The starting design is a 126-residue nanobody that lies across the strands of a DUF4369 domain-containing protein from Halpernia, holding on with both its framework and its CDR loops. The target sequence shown may be one domain of that protein.

Target: MKFLFISLFLVLCSCKTNGDEQARAYIEGKITTSLSTNLVELQLKSENVLISKTTLDPSKNFVLSGPLLGKTFFLVSNQKIKKFTASAILKISKDSLILEFPAGKTYINDLELTLNK

Starting nanobody: QVQLVESGGGLVQAGGSLRLSCAASGNIANALIMGWYRQTPGSQRELVATIFRRGNIFAGNTNYVDSVKGRFTISGDNAKNTVYLQMSSLKPEDTAVYYCNLFLRNPGRNPVYDYWGQGTQVTVSS

Structure prediction before any mutation:
């Protein structure tokens, strides 16, 4: 009897937990650049593993999203980031190619980047 | 709730082709992205391909890791909740477990969450 009740509860808990167990980075953003958009590539990396990438399309809006393998993740641009704004506090690398996202901020929908030519 | 079921894996000779399928069931009205990731023993899951939703089908923008570009194609079923990975010109280095992934947008939540299938083995013999 107790095993049957445990099994039923586990089934109910599985239905409850499917969304909560799979952490993910999700970035929506917009780019200002004079470069042709096909020259702009953005990547997300977690634990030094590529989890998402995109080439910019003519709308200059982008989405990057992939599974987190650790607590932080990084946006890597193939073009120098001249300026960035977001509601989260981000750190930029000295070469201006990498943005570091803080732990616990995995959904960002207001990233704006200005890329150099 | 959402479930993902992969199929179509198997053993194939180098240069051959396979088509992987991922059928999504449940409420996916807020789905934005489906994708394929692959993993070899001792490594983390890595990107293979993603496809964005446009309207109520997966027919939006696609993205690929460079190593599969021109050989693999991700596409959606026009009728429904299924995404395919057509794999051509397969190489031994494509050997991996391939996982289907679905992201449902849930704005206002941090962190956000996604769903994974159980994986399907692809083995490419040399």
């Amino acid at each position: 009897m107790k095993f049957l009740f445990i099994s039923l509860f586990l089934v109910l808990c599985s239905c409850k937990t499917n969304g909560d167990e799979q952490a993910r980075a999700y970035i929506e953003g917009k780019i200002t650049t004079s470069l042709s958009t096909n020259l702009v590539e953005l990547q997300l990396k977690s634990e030094n593993v590529l989890i998402s990438k995109t080439t910019l399309d003519p709308s200059k809006n982008f989405v990057l999203s992939g599974p987190l393998l650790g607590k932080t993740f990084f946006l890597v641009s193939n073009q120098k980031i001249k300026k960035f704004t977001a509601s989260a506090i981000l750190k930029i690398s000295k070469d201006s190619l990498i943005l570091e996202f803080p732990a616990g901020k995995t959904y960002i929908n207001d990233l704006e980047l200005t890329l150099n030519k | 709730q959402v479930q993902l079921v992969e199929s179509g894996g198997g053993l194939v000779q180098a240069g051959g082709s396979l088509r992987l399928s991922c059928a999504a069931s449940g409420n996916i009205a807020n789905a934005l992205i489906m994708g394929w990731y692959r993993q070899t023993p001792g490594s983390q899951r890595e990107l293979v391909a993603t496809i964005f939703r446009r309207g109520n089908i997966f027919a939006g923008n696609t993205n690929y890791v460079d190593s599969v570009k021109g050989r693999f194609t991700i596409s959606g079923d026009n009728a429904k909740n299924t995404v395919y990975l057509q794999m051509s010109s397969l190489k031994p280095e494509d050997t991996a477990v391939y996982y289907c992934n679905l992201f449902l947008r849930n704005p206002g939540r941090n962190p956000v969450y996604d769903y994974w299938g159980q994986g399907t083995q692809v083995t490419v013999s040399s």

Residues are numbered sequentially along each chain, not by an antibody scheme. All structures and binding effects here are model predictions, so experiments could show something different.

The binder's framework residues Y37, L47, N63, Y64 and V65 line the target strand from L50 to T54, and its D66 forms a salt bridge with target K53. In CDR3, N101, F103 and D114 gather around target R24, while R105 pairs with target E28. L32 in CDR1 rests against target Y26, and F52 in CDR2 against target V63. Every substitution is made in the binder, on the baseline, meaning the best design so far.

The I33->Q and Y113->F variant's engagement with the target likely intensifies. In CDR1, I33 only grazes target V63 and S65, and Q33 only grazes S65. Position 113 in CDR3 has no lasting contact with either ring. Elsewhere, binder P111 settles against target Y26 and Y107, which may account for the gain, though neither substitution can be credited alone. Both enter the baseline.

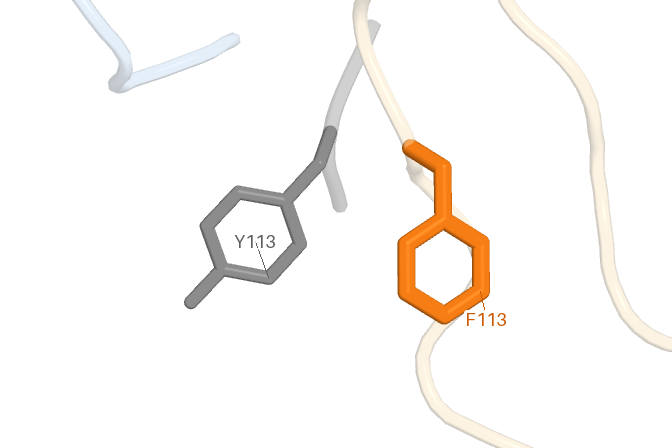
Y113->F, with the old binder laid onto the new pose and no target residue near enough to draw; close-ups show the old side chain in gray, the new in orange and target residues in blue. Throughout, dashed lines are the polar contacts of just the one model drawn; the discussion ignores those that don't recur across predictions.

F52->N with R105->E, compared with the baseline, produces far looser predicted binding. The variant has no reliable placement on the target, so only the old contacts can be read. F52 covers target V63, while R105 leans on target Y26, pairs with E28 and hydrogen-bonds to Y107. Shrinking a hydrophobic contact and putting an acid opposite E28 could each do harm. Neither is kept.

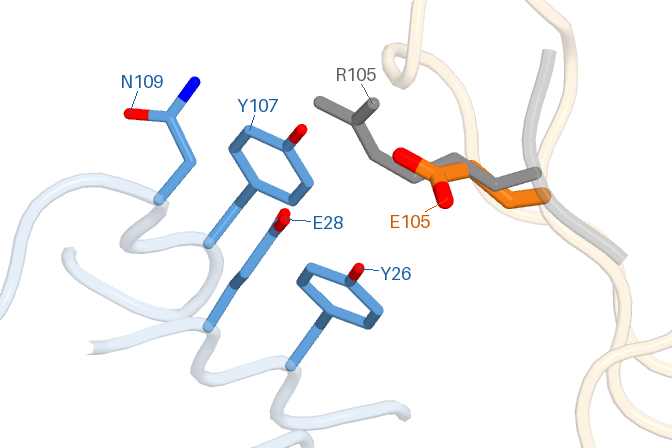
R105->E beside target Y26, E28, Y107 and N109.

Next come R109->K and D114->N, both in CDR3: predicted binding worsens. The pose shifts, and K109 loses the faint contact that R109 has with target Y107. N114 trades the salt bridge to target R24 for a hydrogen bond, and its backbone bonds to that of target D20. The lost charge pair is one possible cause, but it cannot be separated from the other substitution or the movement. The baseline stands.

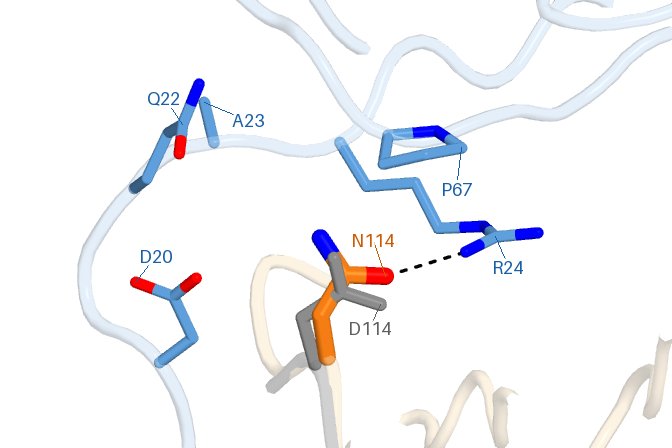
D114->N, with the old binder laid onto the new pose, near target D20, Q22, R24 and P67.

Following P107->L, the binder is expected to hold the target less tightly. Neither residue at this CDR3 position stays in touch with the target, but binder P111 loses its contact with target Y26. Proline restricts the backbone, so it may help shape the loop for its neighbors. The binder keeps P107.

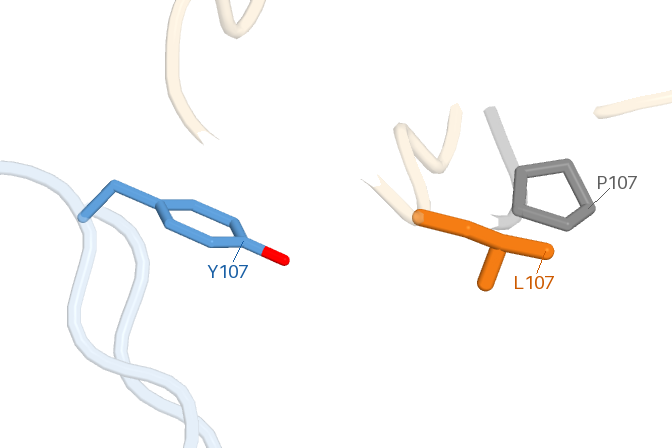
Binder P107->L, shown with target Y107.

With F103->A and R105->F, the variant's engagement likely strengthens. F103 spans target R24, Y26 and S65, whereas A103 meets only R24. F105 gives up the arginine's links to target Y26 and E28 and lies against Y107 instead of hydrogen-bonding to it. The pose shifts: binder Q33 now hydrogen-bonds to target R24, binder Q44 reaches target V49, and binder P111 leaves target Y26. Removing bulk at 103 may let the binder reseat, although the pair is only tested together. Both are carried forward.

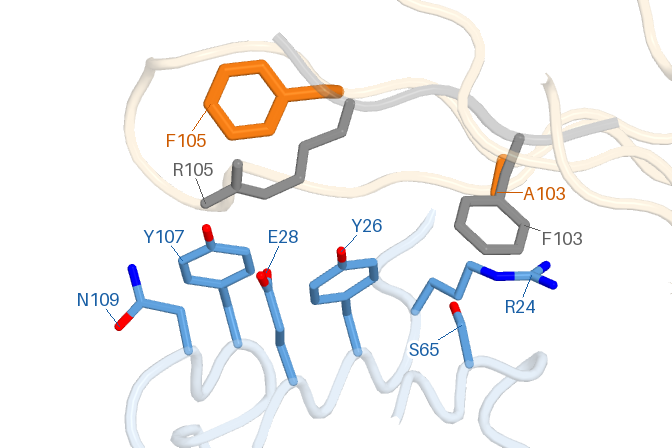
F103->A and R105->F, with target R24, Y26, E28, S65 and Y107.

P111->E in CDR3, set against this new baseline, gives tighter predicted binding. P111 rests on target Y107, while E111 merely brushes target A23, T106 and Y107. These contacts do not explain the improvement. Glutamate may suit a partly exposed position or free the loop backbone, but that is conjecture. E111 joins the baseline.

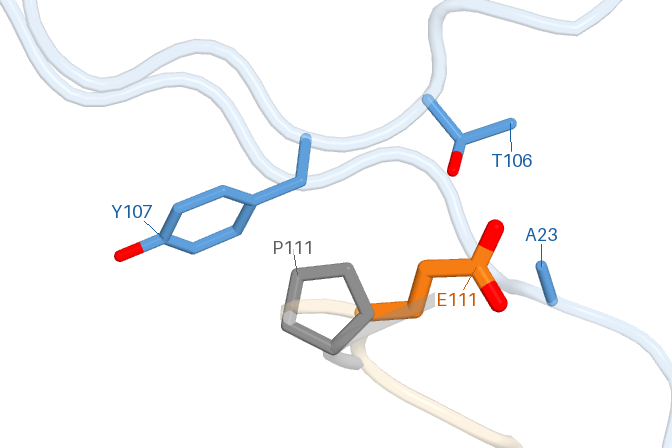
P111->E near target A23, T106 and Y107.

For A103->I with D114->A, the computed consequence is that binding worsens greatly. No dependable pose emerges. In the baseline, both residues touch target R24, and D114 also forms a salt bridge with it, contacts target P67 and makes a backbone hydrogen bond with target Q22. Isoleucine adds branched bulk beside the arginine, while alanine removes a polar partner from it. Either could unsettle the site, and both are dropped.

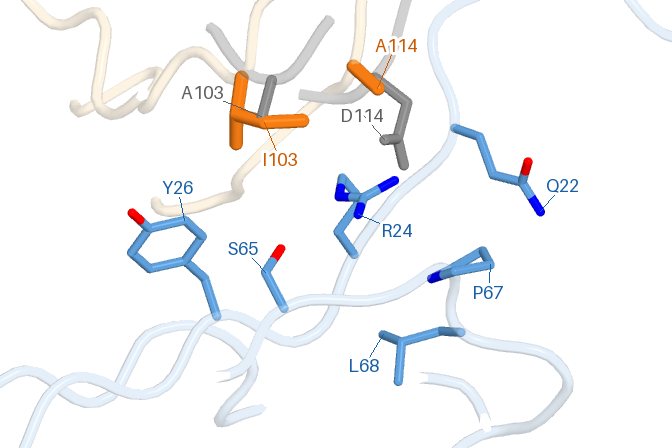
D114->A and A103->I, with target Q22, R24, Y26, S65 and P67.

Following Q33->Y and R109->Y, the binder is predicted to bind far less tightly. Again its position on the target is uncertain. Q33 supplies a hydrogen bond to target R24, whereas R109 only skims target E21. A large ring at 33 may be hard to accommodate, though the substitution at 109 could share the blame. The baseline is unchanged.

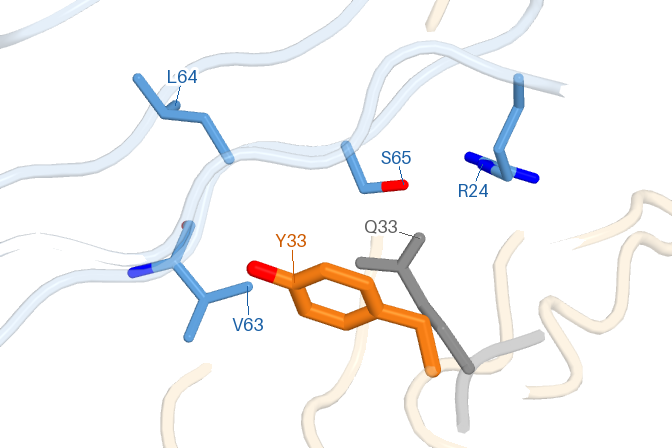
Q33->Y among target R24, V63, L64 and S65.

The F52->W variant's engagement with the target likely increases. In CDR2, F52 contacts target V63 alone, while W52 keeps V63 and extends to Y26 and S65. The broader indole ring appears to cover more of this strand surface, bridging an aliphatic side chain and an aromatic one. As a lone substitution, it can take the credit, and it is retained.

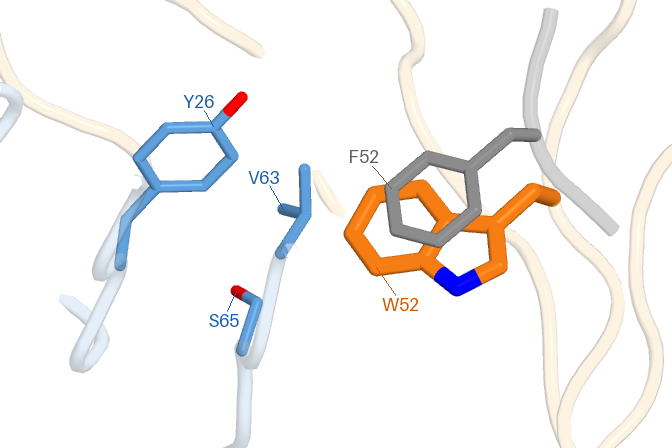
F52->W against target Y26, V63 and S65.

Y115->I in CDR3, compared with the baseline, yields about equivalent predicted binding. The tyrosine's hydrogen bond to target E21 disappears, and isoleucine finds no stable partner. Binder F113 also lets go of target E21 and Q22. These contacts with a target loop seem to contribute little in this setting, perhaps because they are exposed to water. Y115 stays.

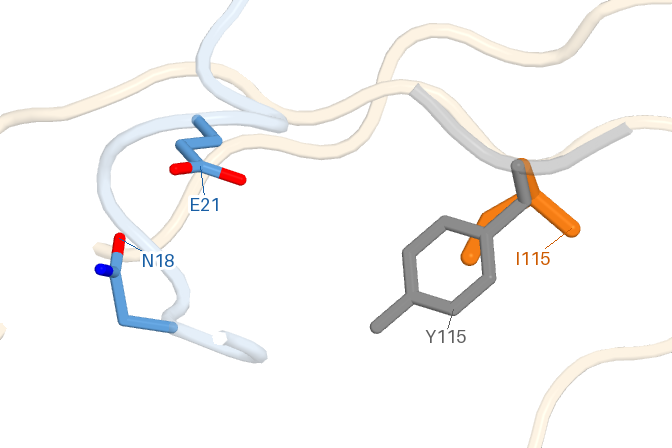
Y115->I near target N18 and E21.

The next substitution is N110->Y in CDR3: predicted binding holds about level. Asparagine and tyrosine both sit against target Y107, and the ring finds no additional partner. Extra aromatic surface apparently brings little here, so N110 remains.

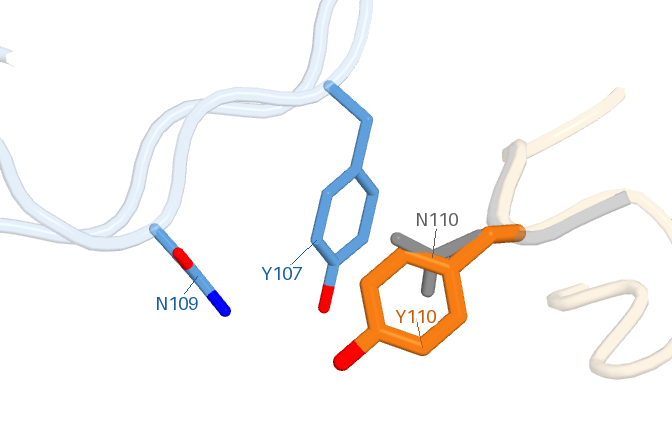
N110->Y beside target Y107 and N109.

Following D114->S, the binder is expected to bind the target more tightly. Serine keeps the backbone hydrogen bond with target Q22 and nestles against that residue. It leaves target P67 and replaces the salt bridge to R24 with a hydrogen bond. Meanwhile, binder R109 forms a salt bridge with target E21 and binder Y115 reaches target D20, while binder V112 releases target R24 and binder F113 releases target Q22.

The charge pair at 114 is therefore dispensable, which makes its loss a weaker explanation for the earlier N114 result. A small polar side chain may let CDR3 settle along the acidic target loop while still serving R24. S114 enters the baseline.

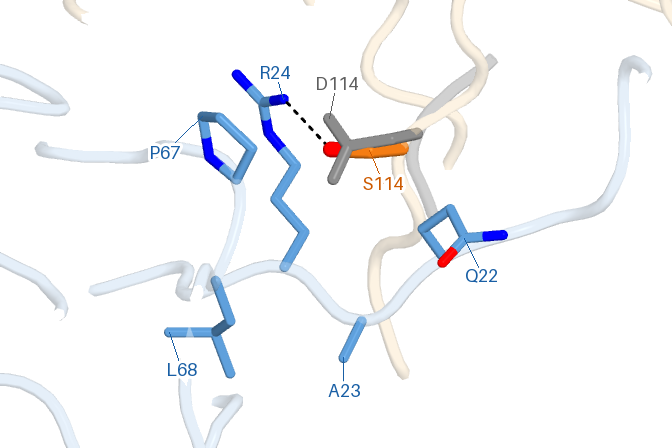
D114->S with target Q22, A23, R24 and P67.

The V112->I and Y115->G variant's engagement likely fades. I112 keeps the valine's contacts with target Y26 and Y107 and adds R24. Y115 by now runs along target G19, D20 and E21, hydrogen-bonding to E21, whereas G115 scarcely reaches D20. Binder W116 gains a hydrogen bond to target Q22, but binder F105 slips off target Y107. Since isoleucine at 115 is tolerated on an earlier baseline, the cost may lie in glycine's flexibility, the tyrosine's now broader role or the bulk at 112. Neither substitution is kept.

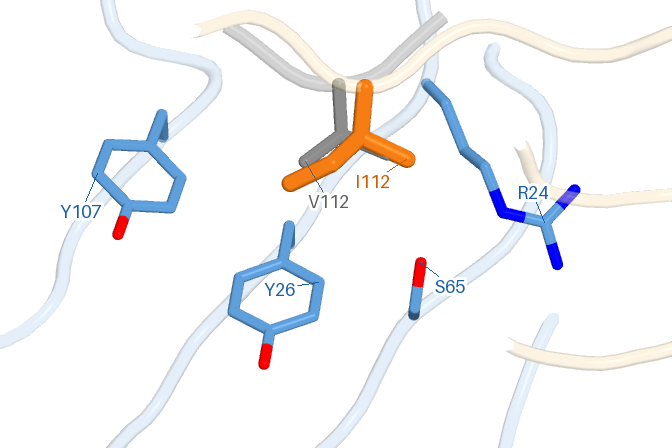
V112->I with target R24, Y26, S65 and Y107.

L32->I with Q33->Y, both in CDR1, produces much looser predicted binding than the baseline. Position 32 still touches target Y26, but Y33 lies against target S65 and lacks the hydrogen bond to R24. Binder W52 loses target Y26, and new contacts from binder N63 to target T54 and binder V112 to target R24 evidently do not compensate. Both variants carrying Y33 fare very poorly, which casts suspicion on the ring, though neither isolates it. The baseline stands.

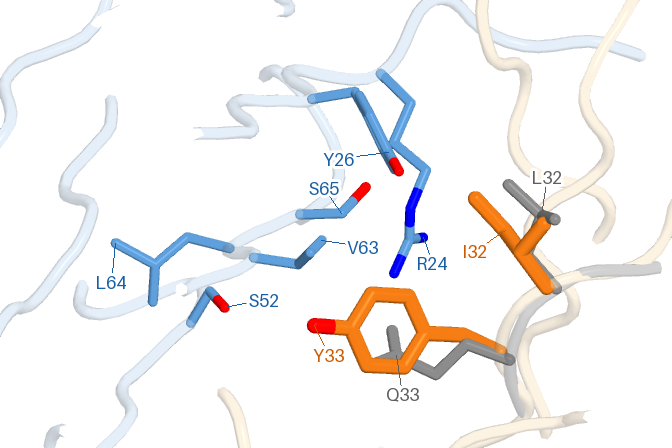
Q33->Y and L32->I, with target R24, Y26, S52, V63 and S65.

Then comes Q33->I, which restores the starting residue: computed binding stays about the same. Isoleucine only lightly meets target R24 and S65, and the hydrogen bond is gone. Binder W52 loses target Y26 and binder F105 loses target Y107, while binder Q44 gains target E47. None of those lost contacts appears essential, so the trouble with Y33 is more plausibly its size than the missing bond. Q33 is kept.

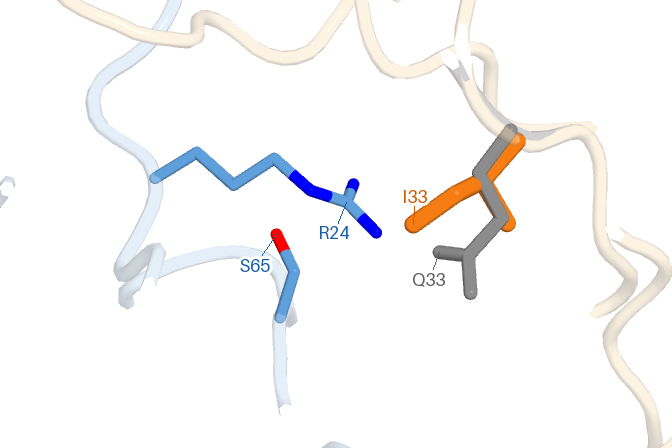
Q33->I near target R24 and S65.

Following N110->Y, now on the baseline containing S114, the binder is predicted to bind about as tightly as before. Both side chains again rest on target Y107. The rearranged CDR3 contacts seem to give the ring no new opportunity, and N110 stays.

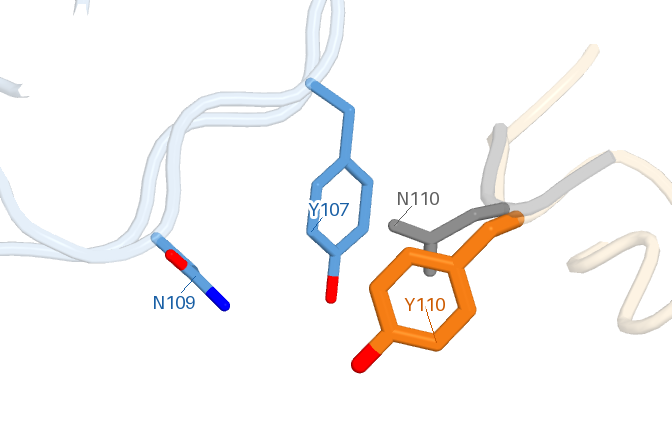
N110->Y with target Y107 and N109.

The S114->E variant's engagement with the target likely weakens. Glutamate keeps the backbone bond to target Q22, restores the salt bridge with R24 and reaches P67. Binder Y37 and V112 also gain hydrogen bonds to target R24, but binder Y115 loses target D20. The richer network around the arginine does not pay off, perhaps because a longer, charged side chain is costly to bury and holds CDR3 in a less favorable position. S114 is retained.

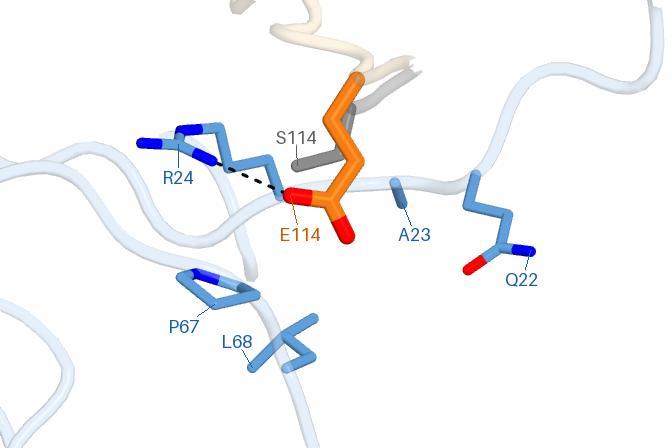
S114->E with target Q22, A23, R24 and P67.

The best design overall is the baseline reached with D114->S. It also carries I33->Q, F52->W, F103->A, R105->F, P111->E and Y113->F. Its predicted binding is far better than that of the start, and its interface is modelled with confidence.

Final nanobody: QVQLVESGGGLVQAGGSLRLSCAASGNIANALQMGWYRQTPGSQRELVATIWRRGNIFAGNTNYVDSVKGRFTISGDNAKNTVYLQMSSLKPEDTAVYYCNLALFNPGRNEVFSYWGQGTQVTVSS

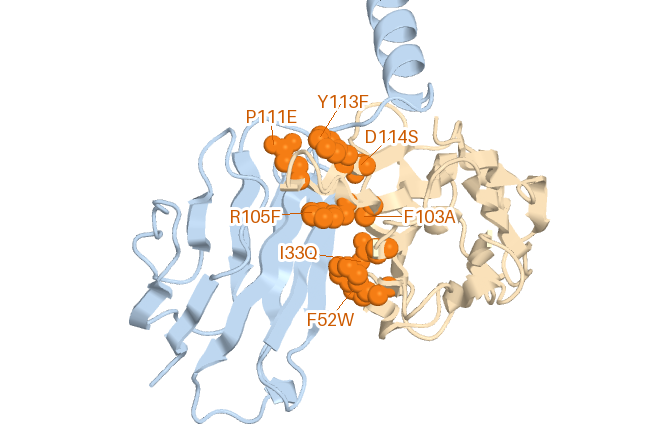
The whole final complex, with the target in pale blue, the binder in pale orange and side chains that differ from the start as orange spheres.

The predictions favor a binder that meets target R24 with compact or polar side chains: A103 beside it, and Q33, N101 and S114 hydrogen-bonding to it. Serine at 114 is preferred to either acid, while 33 accepts glutamine or isoleucine. Around target Y26, V63 and Y107, they favor hydrophobic cover from binder L32, W52, F105 and V112. The evidence is clearest for tryptophan at 52, since F105 only arrives together with A103.

Binder R109, F113 and Y115 follow the acidic target loop around E21. The model also prefers proline to leucine at binder position 107 and, for unclear reasons, glutamate to proline at 111, while tyrosine at 110 adds nothing. The framework contacts from Y37, Q44, L47, N63 to D66 and W116, along target V49 to K53 and at P67 and L69, persist but are never tested by substitution.

The predictions argue most directly against glutamate at 114 and leucine at 107. From paired substitutions only, they also caution against tyrosine at 33, asparagine at 52 with glutamate at 105, isoleucine at 103 with alanine at 114, lysine at 109 with asparagine at 114, and isoleucine at 112 with glycine at 115. Around target R24, a good fit appears to matter more than an added salt bridge.